User: The target is a cupin domain-containing protein from Gammaproteobacteria, possibly just one domain of it: MTDSNTTRSFFRDVASAMVFCAEHPEPLEGAEQFLTQVVDVPLLAFDASHLGVLDSLSQVSDTGLARRFQNIALTLPWVESQRMPGMGDKAALCDLNAVFQFKGIAVGLLYLNKNVEYPQHDHAPQELYLVLSGTAAWCYGGDEDYKIVPPGNLIYNQPFDLHGVRNGSAPLVALYVLWGFN

The starting design is a 74-residue minibinder: MKITIEKVIKKLERVARRMKIVNKAYIEGYVDLFFNLFKQNFEGTEEELKKSKKELEEAGKEILKKLIEEAKKQ

Predicted starting complex, target first:
């Protein structure tokens, strides 16, 4: 059974890994906003919820941060992605703003089943992903060509950069931070 | 740009300061996390990797000492 200290500790460590991986000021800004907040903001009451895609959880990597994700995943509030409606067997998002009282940022998890393509899209806020598990091809950062981004690496998008994911043969788990809503 | 153990140590201190770490178990946890991230893309000999691990562990102890002293001045 996962308690609030274990949940905060995991996402705090994910935020720390994002700071580790960030080599440029713009991604570092997003990573540091997440880290600064996840250490202090209040936890919120929520009910766990699951979608069919989480049936593949045992296929997520059993090492490092991915193993720790596996230990808490079923305690989190998962919802359908508006970009893949009715496809809860293929994709889910975890809205971490339902778990932590974040201010001025949106934080969440993307979970894709094997062989799923997540549609190309864009949005006004800046976005930073950290890949926790799975080796997928991504388009991002103003480059429409897809390239492989393995676990432990960042994906950074400027406002309105087109981005999408073509997942491989294992579930993809990635944490995202959105900021710059002004 | 290749990440060096010196850069890893700087990132460790940055995180530890943000977290206001003054606890040995916490700094050791972040040393382990950062070493595992460093090792994922490390290109070199096993002996070089062992030296890098020791260097990071030593840096963690020094960072902790520094942060504890700074906290006493608050």
């Amino acid at each position: 059974m996962t308690d609030s200290n274990t949940t905060r500790s995991f996402f705090r460590d994910v935020a720390s890994a994002m700071v580790f991986c960030a080599e440029h000021p713009e991604p570092l800004e997003g990573a540091e906003q997440f880290l600064t907040q996840v250490v202090d903001v209040p936890l919120l009451a929520f009910d766990a919820s699951h979608l069919g895609v989480l049936d593949s959880l045992s296929q997520v990597s059993d090492t490092g941060l991915a193993r720790r994700f596996q230990n808490i995943a079923l305690t989190l509030p998962w919802v359908e992605s508006q970009r893949m409606p009715g496809m809860g067997d293929k994709a889910a998002l975890c809205d971490l703003n339902a778990v932590f009282q974040f201010k001025g940022i949106a934080v969440g998890l993307l979970y894709l089943n094997k062989n799923v393509e997540y549609p190309q899209h864009d949005h006004a806020p800046q976005e930073l992903y950290l890949v926790l598990s799975g080796t997928a091809a991504w388009c991002y950062g103003g480059d429409e060509d897809y390239k492989i981004v393995p676990p432990g690496n960042l994906i950074y998008n400027q406002p309105f950069d087109l981005h999408g994911v073509r997942n491989g043969s294992a579930p993809l788990v990635a944490l995202y931070v959105l900021w710059g809503f002004n | 740009m290749k990440i060096t153990i010196e850069k890893v140590i700087k990132k460790l201190e940055r995180v530890a300061r943000r977290m206001k770490i003054v606890n040995k178990a916490y700094i050791e946890g972040y040393v382990d996390l950062f070493f595992n991230l460093f090792k994922q893309n490390f290109e070199g000999t096993e002996e070089e990797l062992k030296k890098s691990k020791k260097e990071l562990e030593e840096a963690g102890k020094e960072i902790l000492k520094k942060l504890i002293e700074e906290a006493k001045k608050q």

How does it sit on the target?

Reply: The prediction finds no dependable placement for it. Nothing here is measured: every structure and every effect on binding comes from a model.

User: How would Met19Val with Asn41His change the binder's engagement with the target?

Reply: Predicted engagement is far stronger, making this the best design so far. The binder now settles into a defined position. Its Val19, in the first helix, rests against target Arg12, and its His41, in the second, grazes target Gly152 and Asn153. A compact valine may fit better than a long methionine, but the credit belongs to the pair.

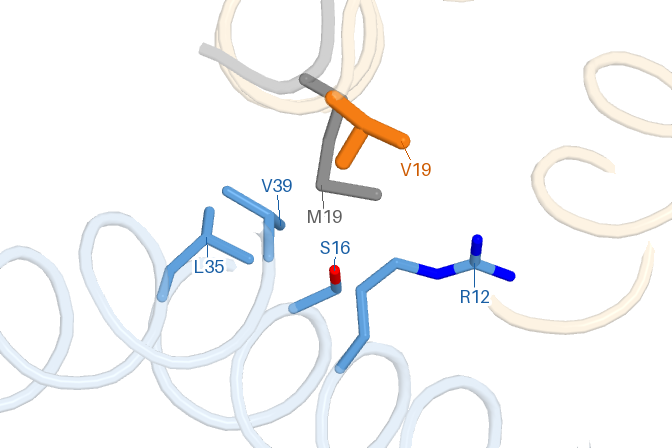
Met19Val near target Arg12, Ser16, Leu35 and Val39, with the old side chain gray, the new one orange and target residues blue. In every panel, a dashed line is a polar contact in that particular model; a bond that most other predictions lack is treated as absent in the text.

User: Building on that, do Val15Ile and Val19Asn give the target a stronger partner?

Reply: No, a much weaker one is predicted, with no reliable placement. In the best design so far, the binder's Val15 nestles against target Val19 and Leu35, while its own Val19 meets target Arg12. Isoleucine might crowd the first spot, or polar asparagine might suit the second poorly.

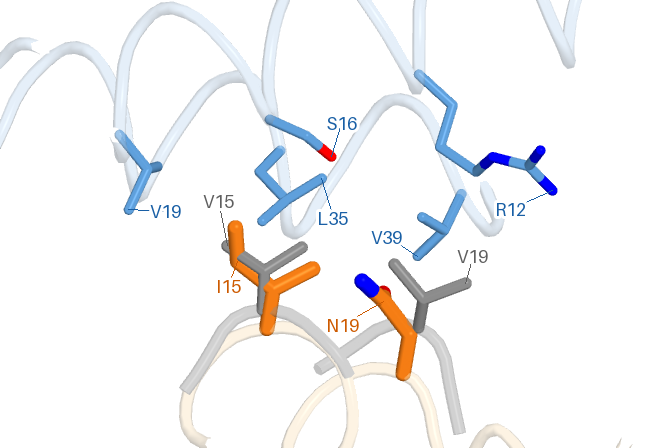
Val15Ile and Val19Asn, overlaid on the earlier pose, near target Arg12, Ser16, Val19, Leu35 and Val39.

User: How does Phe34Leu alter the way the binder recognises the target?

Reply: Predicted recognition worsens sharply, and the docking becomes uncertain. Binder Phe34, in the second helix, lies against target Ser16 and Phe20. Leucine is also hydrophobic, so this single replacement suggests that the ring's size and flat shape matter.

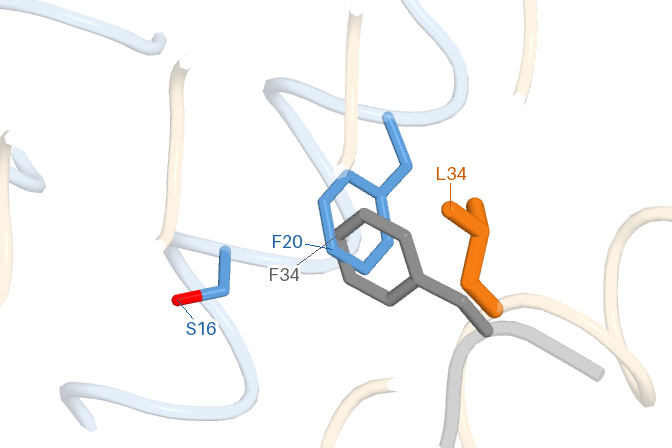
Phe34Leu beside target Ser16 and Phe20.

User: Do Arg18Phe and Leu33Asn render the binder less effective?

Reply: Yes, far less effective at binding in the model, which can no longer place it with confidence. Binder Arg18 forms a salt bridge with target Glu32 and leans on Leu35, while binder Leu33 touches target Asp13 and Leu65. The variant gives up both a charge pair and a hydrophobic contact, and either could be responsible.

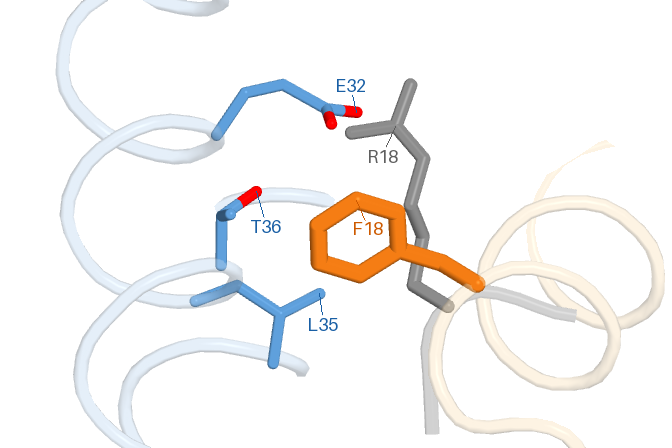
Arg18Phe, overlaid on the earlier pose, near target Glu32, Leu35 and Thr36.

User: Does the Ile3Thr and Lys11Pro variant weaken or strengthen the association?

Reply: It is predicted to weaken it. Binder Ile3, in the opening loop, touches target Phe20, whereas threonine makes no lasting contact. Binder Lys11 hydrogen-bonds to the backbone of target Val19, Phe20 and Ala22, pairs with Glu23 and lies along Phe20. Proline keeps only that last contact and may also distort the first helix, though the two replacements' effects cannot be separated.

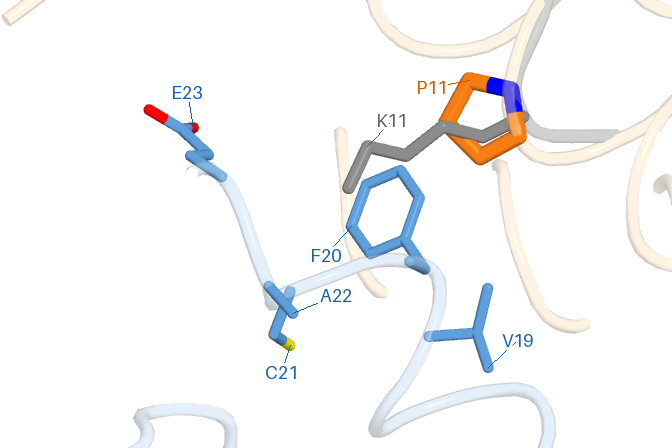
Lys11Pro beside the target stretch from Val19 to Glu23.

User: Is it correct that Leu37Ala outperforms the best design so far?

Reply: No, its computed binding is weaker. Leu37, in the binder's second helix, reaches target Ala17 and Phe20; alanine reaches only Phe20. The binder shifts: its Val15 leaves target Val19 and Leu35 for Glu32, its Arg18 trades Leu35 for a salt bridge with Glu29, and its Arg14 meets target Leu28. Leucine's bulk seems to hold the binder in register.

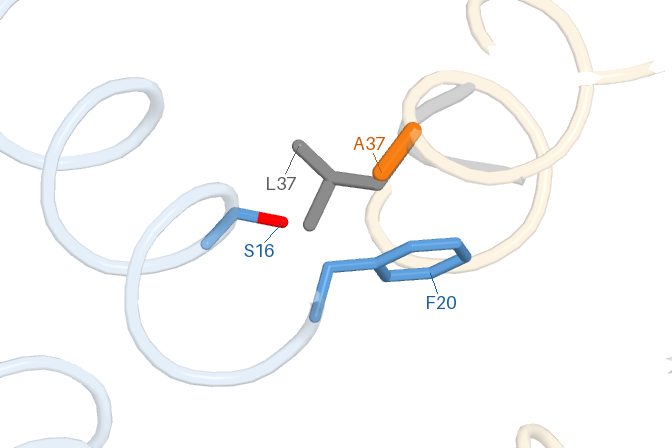
Leu37Ala near target Ser16 and Phe20, with the old binder laid onto the new pose.

User: How would Val15Ile with Leu37Phe change engagement?

Reply: Modelled engagement drops steeply, leaving no trustworthy pose. Both replacements enlarge binder side chains that already touch the target, Val15 at Val19 and Leu35, and Leu37 at Ala17 and Phe20, so crowding is plausible. Val15Ile appears in both this and an earlier much weaker variant, but never alone.

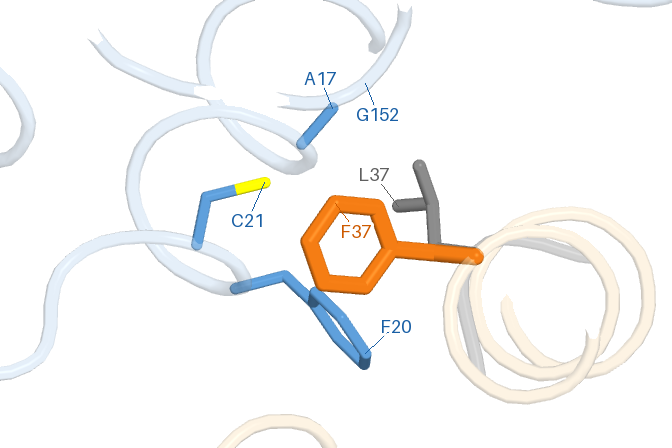
Leu37Phe, overlaid on the earlier pose, near target Ala17, Phe20, Cys21 and Gly152.

User: Do Lys11Phe and Val19Ala make a stronger partner?

Reply: No, a far weaker one in the prediction, without a settled position. Phenylalanine cannot reproduce binder Lys11's hydrogen bonds to the target backbone or its salt bridge with Glu23, and alanine offers target Arg12 less surface than valine. Both losses may contribute.

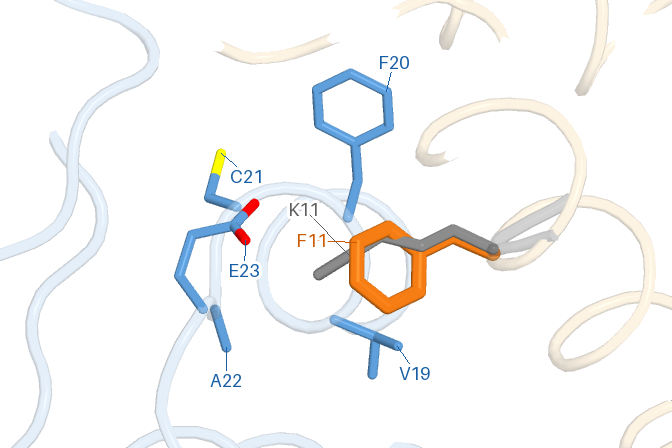
Lys11Phe, overlaid on the earlier pose, beside the target stretch from Val19 to Glu23.

User: How do Met1Asn and Arg14Val alter recognition?

Reply: Predicted recognition is about the same, so they are not kept. Binder Met1 touches target Phe20 and Cys21, and binder Arg14 forms a salt bridge with target Glu32; neither replacement holds a steady contact. These interactions look dispensable, perhaps because the chain end is flexible and binder Arg18 also pairs with Glu32.

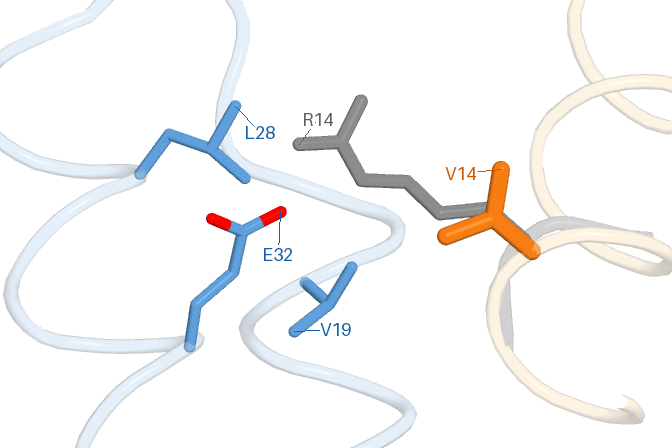
Arg14Val near target Val19, Leu28 and Glu32.

User: Do Ile3Met and Val8Ala make the binder less effective?

Reply: No, it is predicted to bind far more effectively, and this becomes the best design so far. Both positions, in the opening loop and first helix, touch target Phe20 before and after. Binder Lys11 gains contact with target Val19 and loses its hydrogen bond to the Phe20 backbone. A flexible methionine and a small alanine may accommodate the ring better, but the contacts alone don't explain so large a gain.

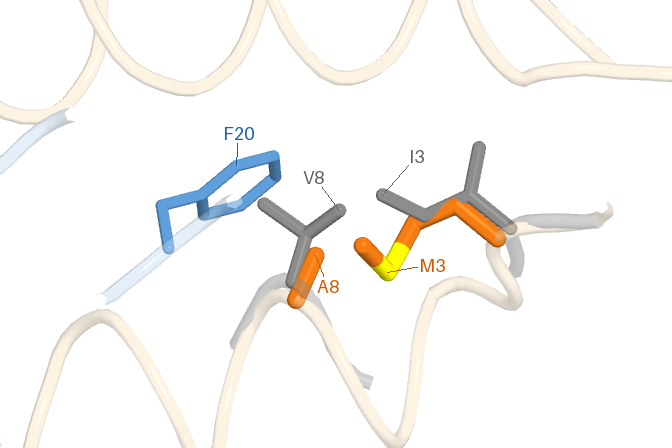
Ile3Met and Val8Ala around target Phe20.

User: From there, do Met1Gln and Phe34Tyr weaken or strengthen the association?

Reply: They weaken it greatly in the model. Binder Met1 now rests on target Glu23, which glutamine only brushes. Tyr34 retains the contacts with target Ser16 and Phe20 and adds a hydrogen bond to the Ser16 backbone. Meanwhile, binder Val15 loses target Ser16, binder Lys11 reverts to its earlier contacts, and binder Leu33 picks up target Asp13. Since position 1 tolerates asparagine, the hydroxyl is the likelier culprit: an extra hydrogen bond need not repay disturbed packing.

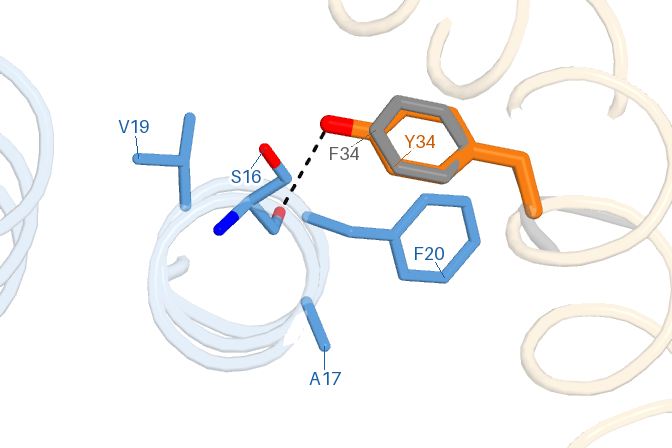
Phe34Tyr near target Ser16, Ala17, Val19 and Phe20.

User: Is it correct that Met1His outperforms the best design so far?

Reply: No, predicted binding is on par, and methionine stays. Histidine keeps the contact with target Glu23 and adds a hydrogen bond to it. At a probably exposed chain end, that bond may do little more than replace one with water.

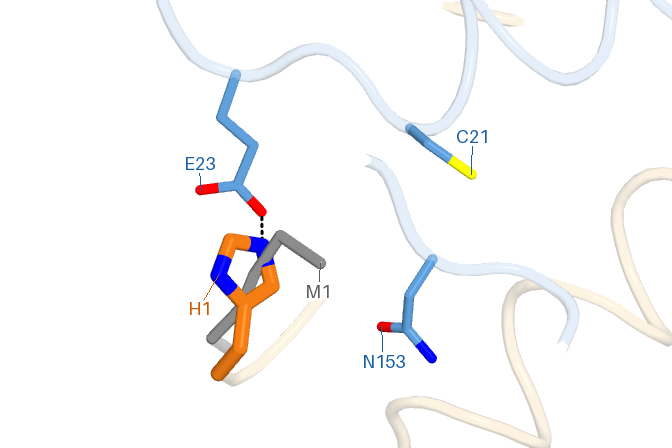
Met1His near target Cys21, Glu23 and Asn153.

User: How would Tyr26Leu change engagement?

Reply: It strengthens predicted engagement and is carried forward as the best design so far. Tyr26, in the binder's second helix, has no persistent target contact, and leucine only skims target Arg12. That hardly explains the gain; leucine's liking for helices may help.

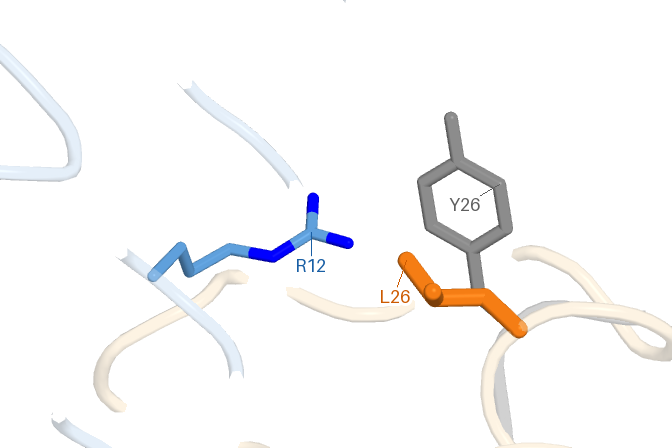
Tyr26Leu near target Arg12.

User: Does Phe38Tyr give the target a stronger partner?

Reply: No, an equivalent one is expected, so it is set aside. Either ring, on the binder's second helix, only grazes target Phe20, and binder Arg14 draws against target Glu32. This position appears peripheral enough to tolerate a hydroxyl.

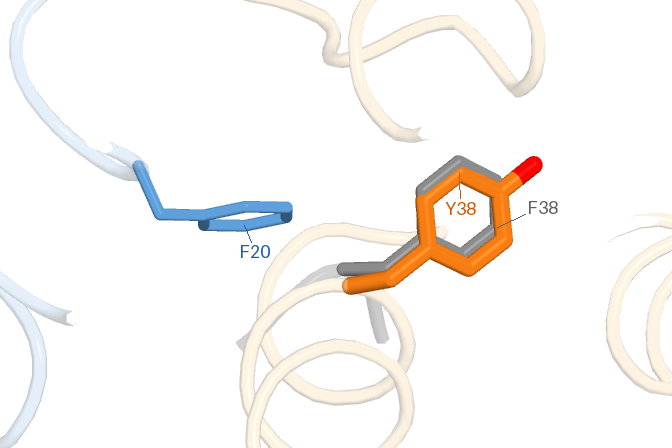
Phe38Tyr near target Phe20.

User: How do Arg14Leu and Val15Lys alter recognition?

Reply: Computed recognition is much worse, with no convincing placement. Leucine removes the salt bridge to target Glu32, though that loss is tolerated in the Arg14Val variant. Suspicion therefore falls on lysine, which puts a long, charged side chain where binder Val15 fits against target Ser16, Val19 and Leu35.

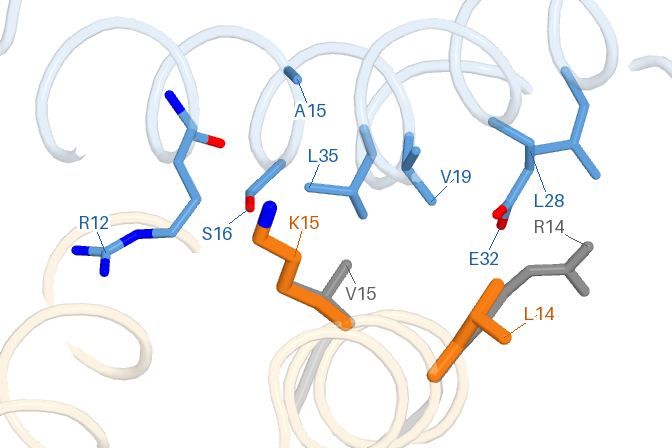
Val15Lys and Arg14Leu, overlaid on the earlier pose, near target Arg12, Ser16, Val19, Glu32 and Leu35.

User: Does Leu33Met render the binder less effective?

Reply: No, it is about equally effective in the prediction, and leucine stays. Methionine preserves the contact with target Leu65 and also reaches Asp13. Either hydrophobic side chain seems to serve here.

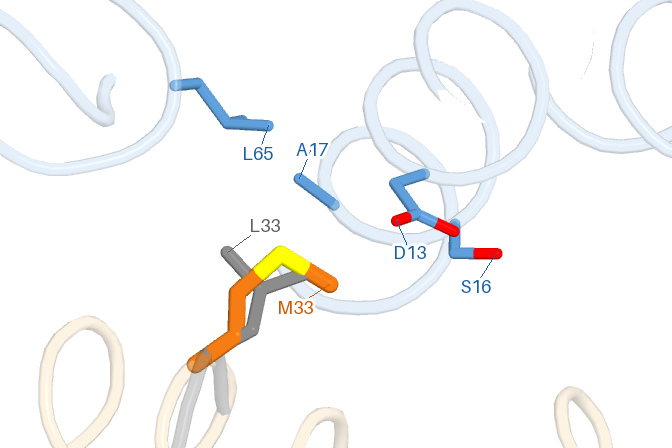
Leu33Met near target Asp13, Ser16, Ala17 and Leu65.

User: Do Lys20Gly and Phe38Tyr weaken or strengthen the association?

Reply: Neither, according to the model, so they are not adopted. Binder position 20 lies in a loop and makes no regular target contact as lysine or glycine, while Tyr38 again just brushes target Phe20. Binder Arg14 gains packing against target Glu32, and binder Lys7 loses its salt bridge with target Glu23, at no evident net cost.

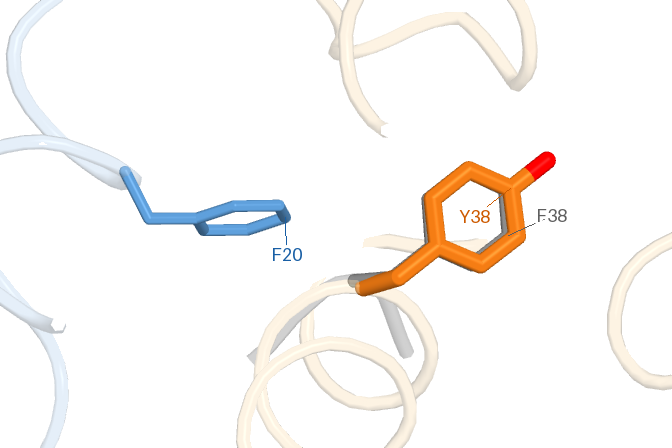
Phe38Tyr beside target Phe20.

User: Which design is best overall, and what does this target want from a binder?

Reply: The best carries Ile3Met, Val8Ala, Met19Val, Tyr26Leu and Asn41His: MKMTIEKAIKKLERVARRVKIVNKALIEGYVDLFFNLFKQHFEGTEEELKKSKKELEEAGKEILKKLIEEAKKQ

It has a confidently modelled interface and is predicted to bind far better than the start.

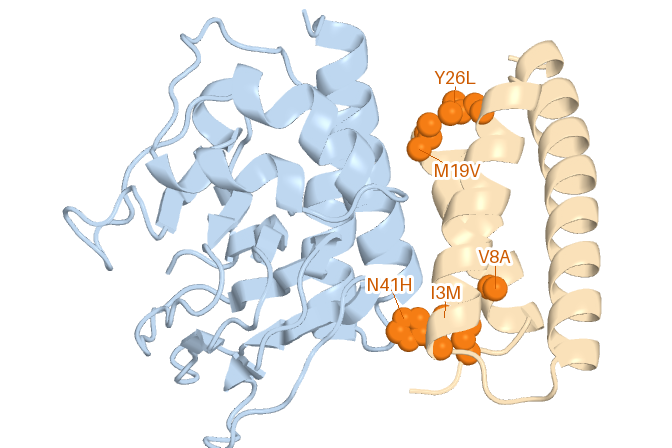
The final complex, with the target pale blue, the binder pale orange and side chains that differ from the start as orange spheres.

The predictions favor close hydrophobic packing around target Phe20, supplied by binder Met3, Ala8, Phe34 and Leu37. The best-supported needs are phenylalanine at 34 and leucine's bulk at 37. They also favor compact valines at binder positions 15, facing target Val19 and Leu35, and 19, facing Arg12, along with leucine at 26 and leucine or methionine at 33.

Polar contacts border this core. Binder Lys11 bonds to the backbone of target Val19 and Ala22, binder Arg18 to target Glu32 and Thr36, and binder His41 to the backbone of target Gly152. Binder Tyr30, never varied, hydrogen-bonds to target Arg12, Asp13 and Ser16. Binder positions 1, 14, 20 and 38 appear more forgiving.

The predictions argue against shrinking binder positions 34 or 37. Less certainly, because these changes come in pairs, they disfavor a hydroxyl at 34, an aromatic ring at 37, extra bulk or charge at 15, and giving up Lys11 or Arg18.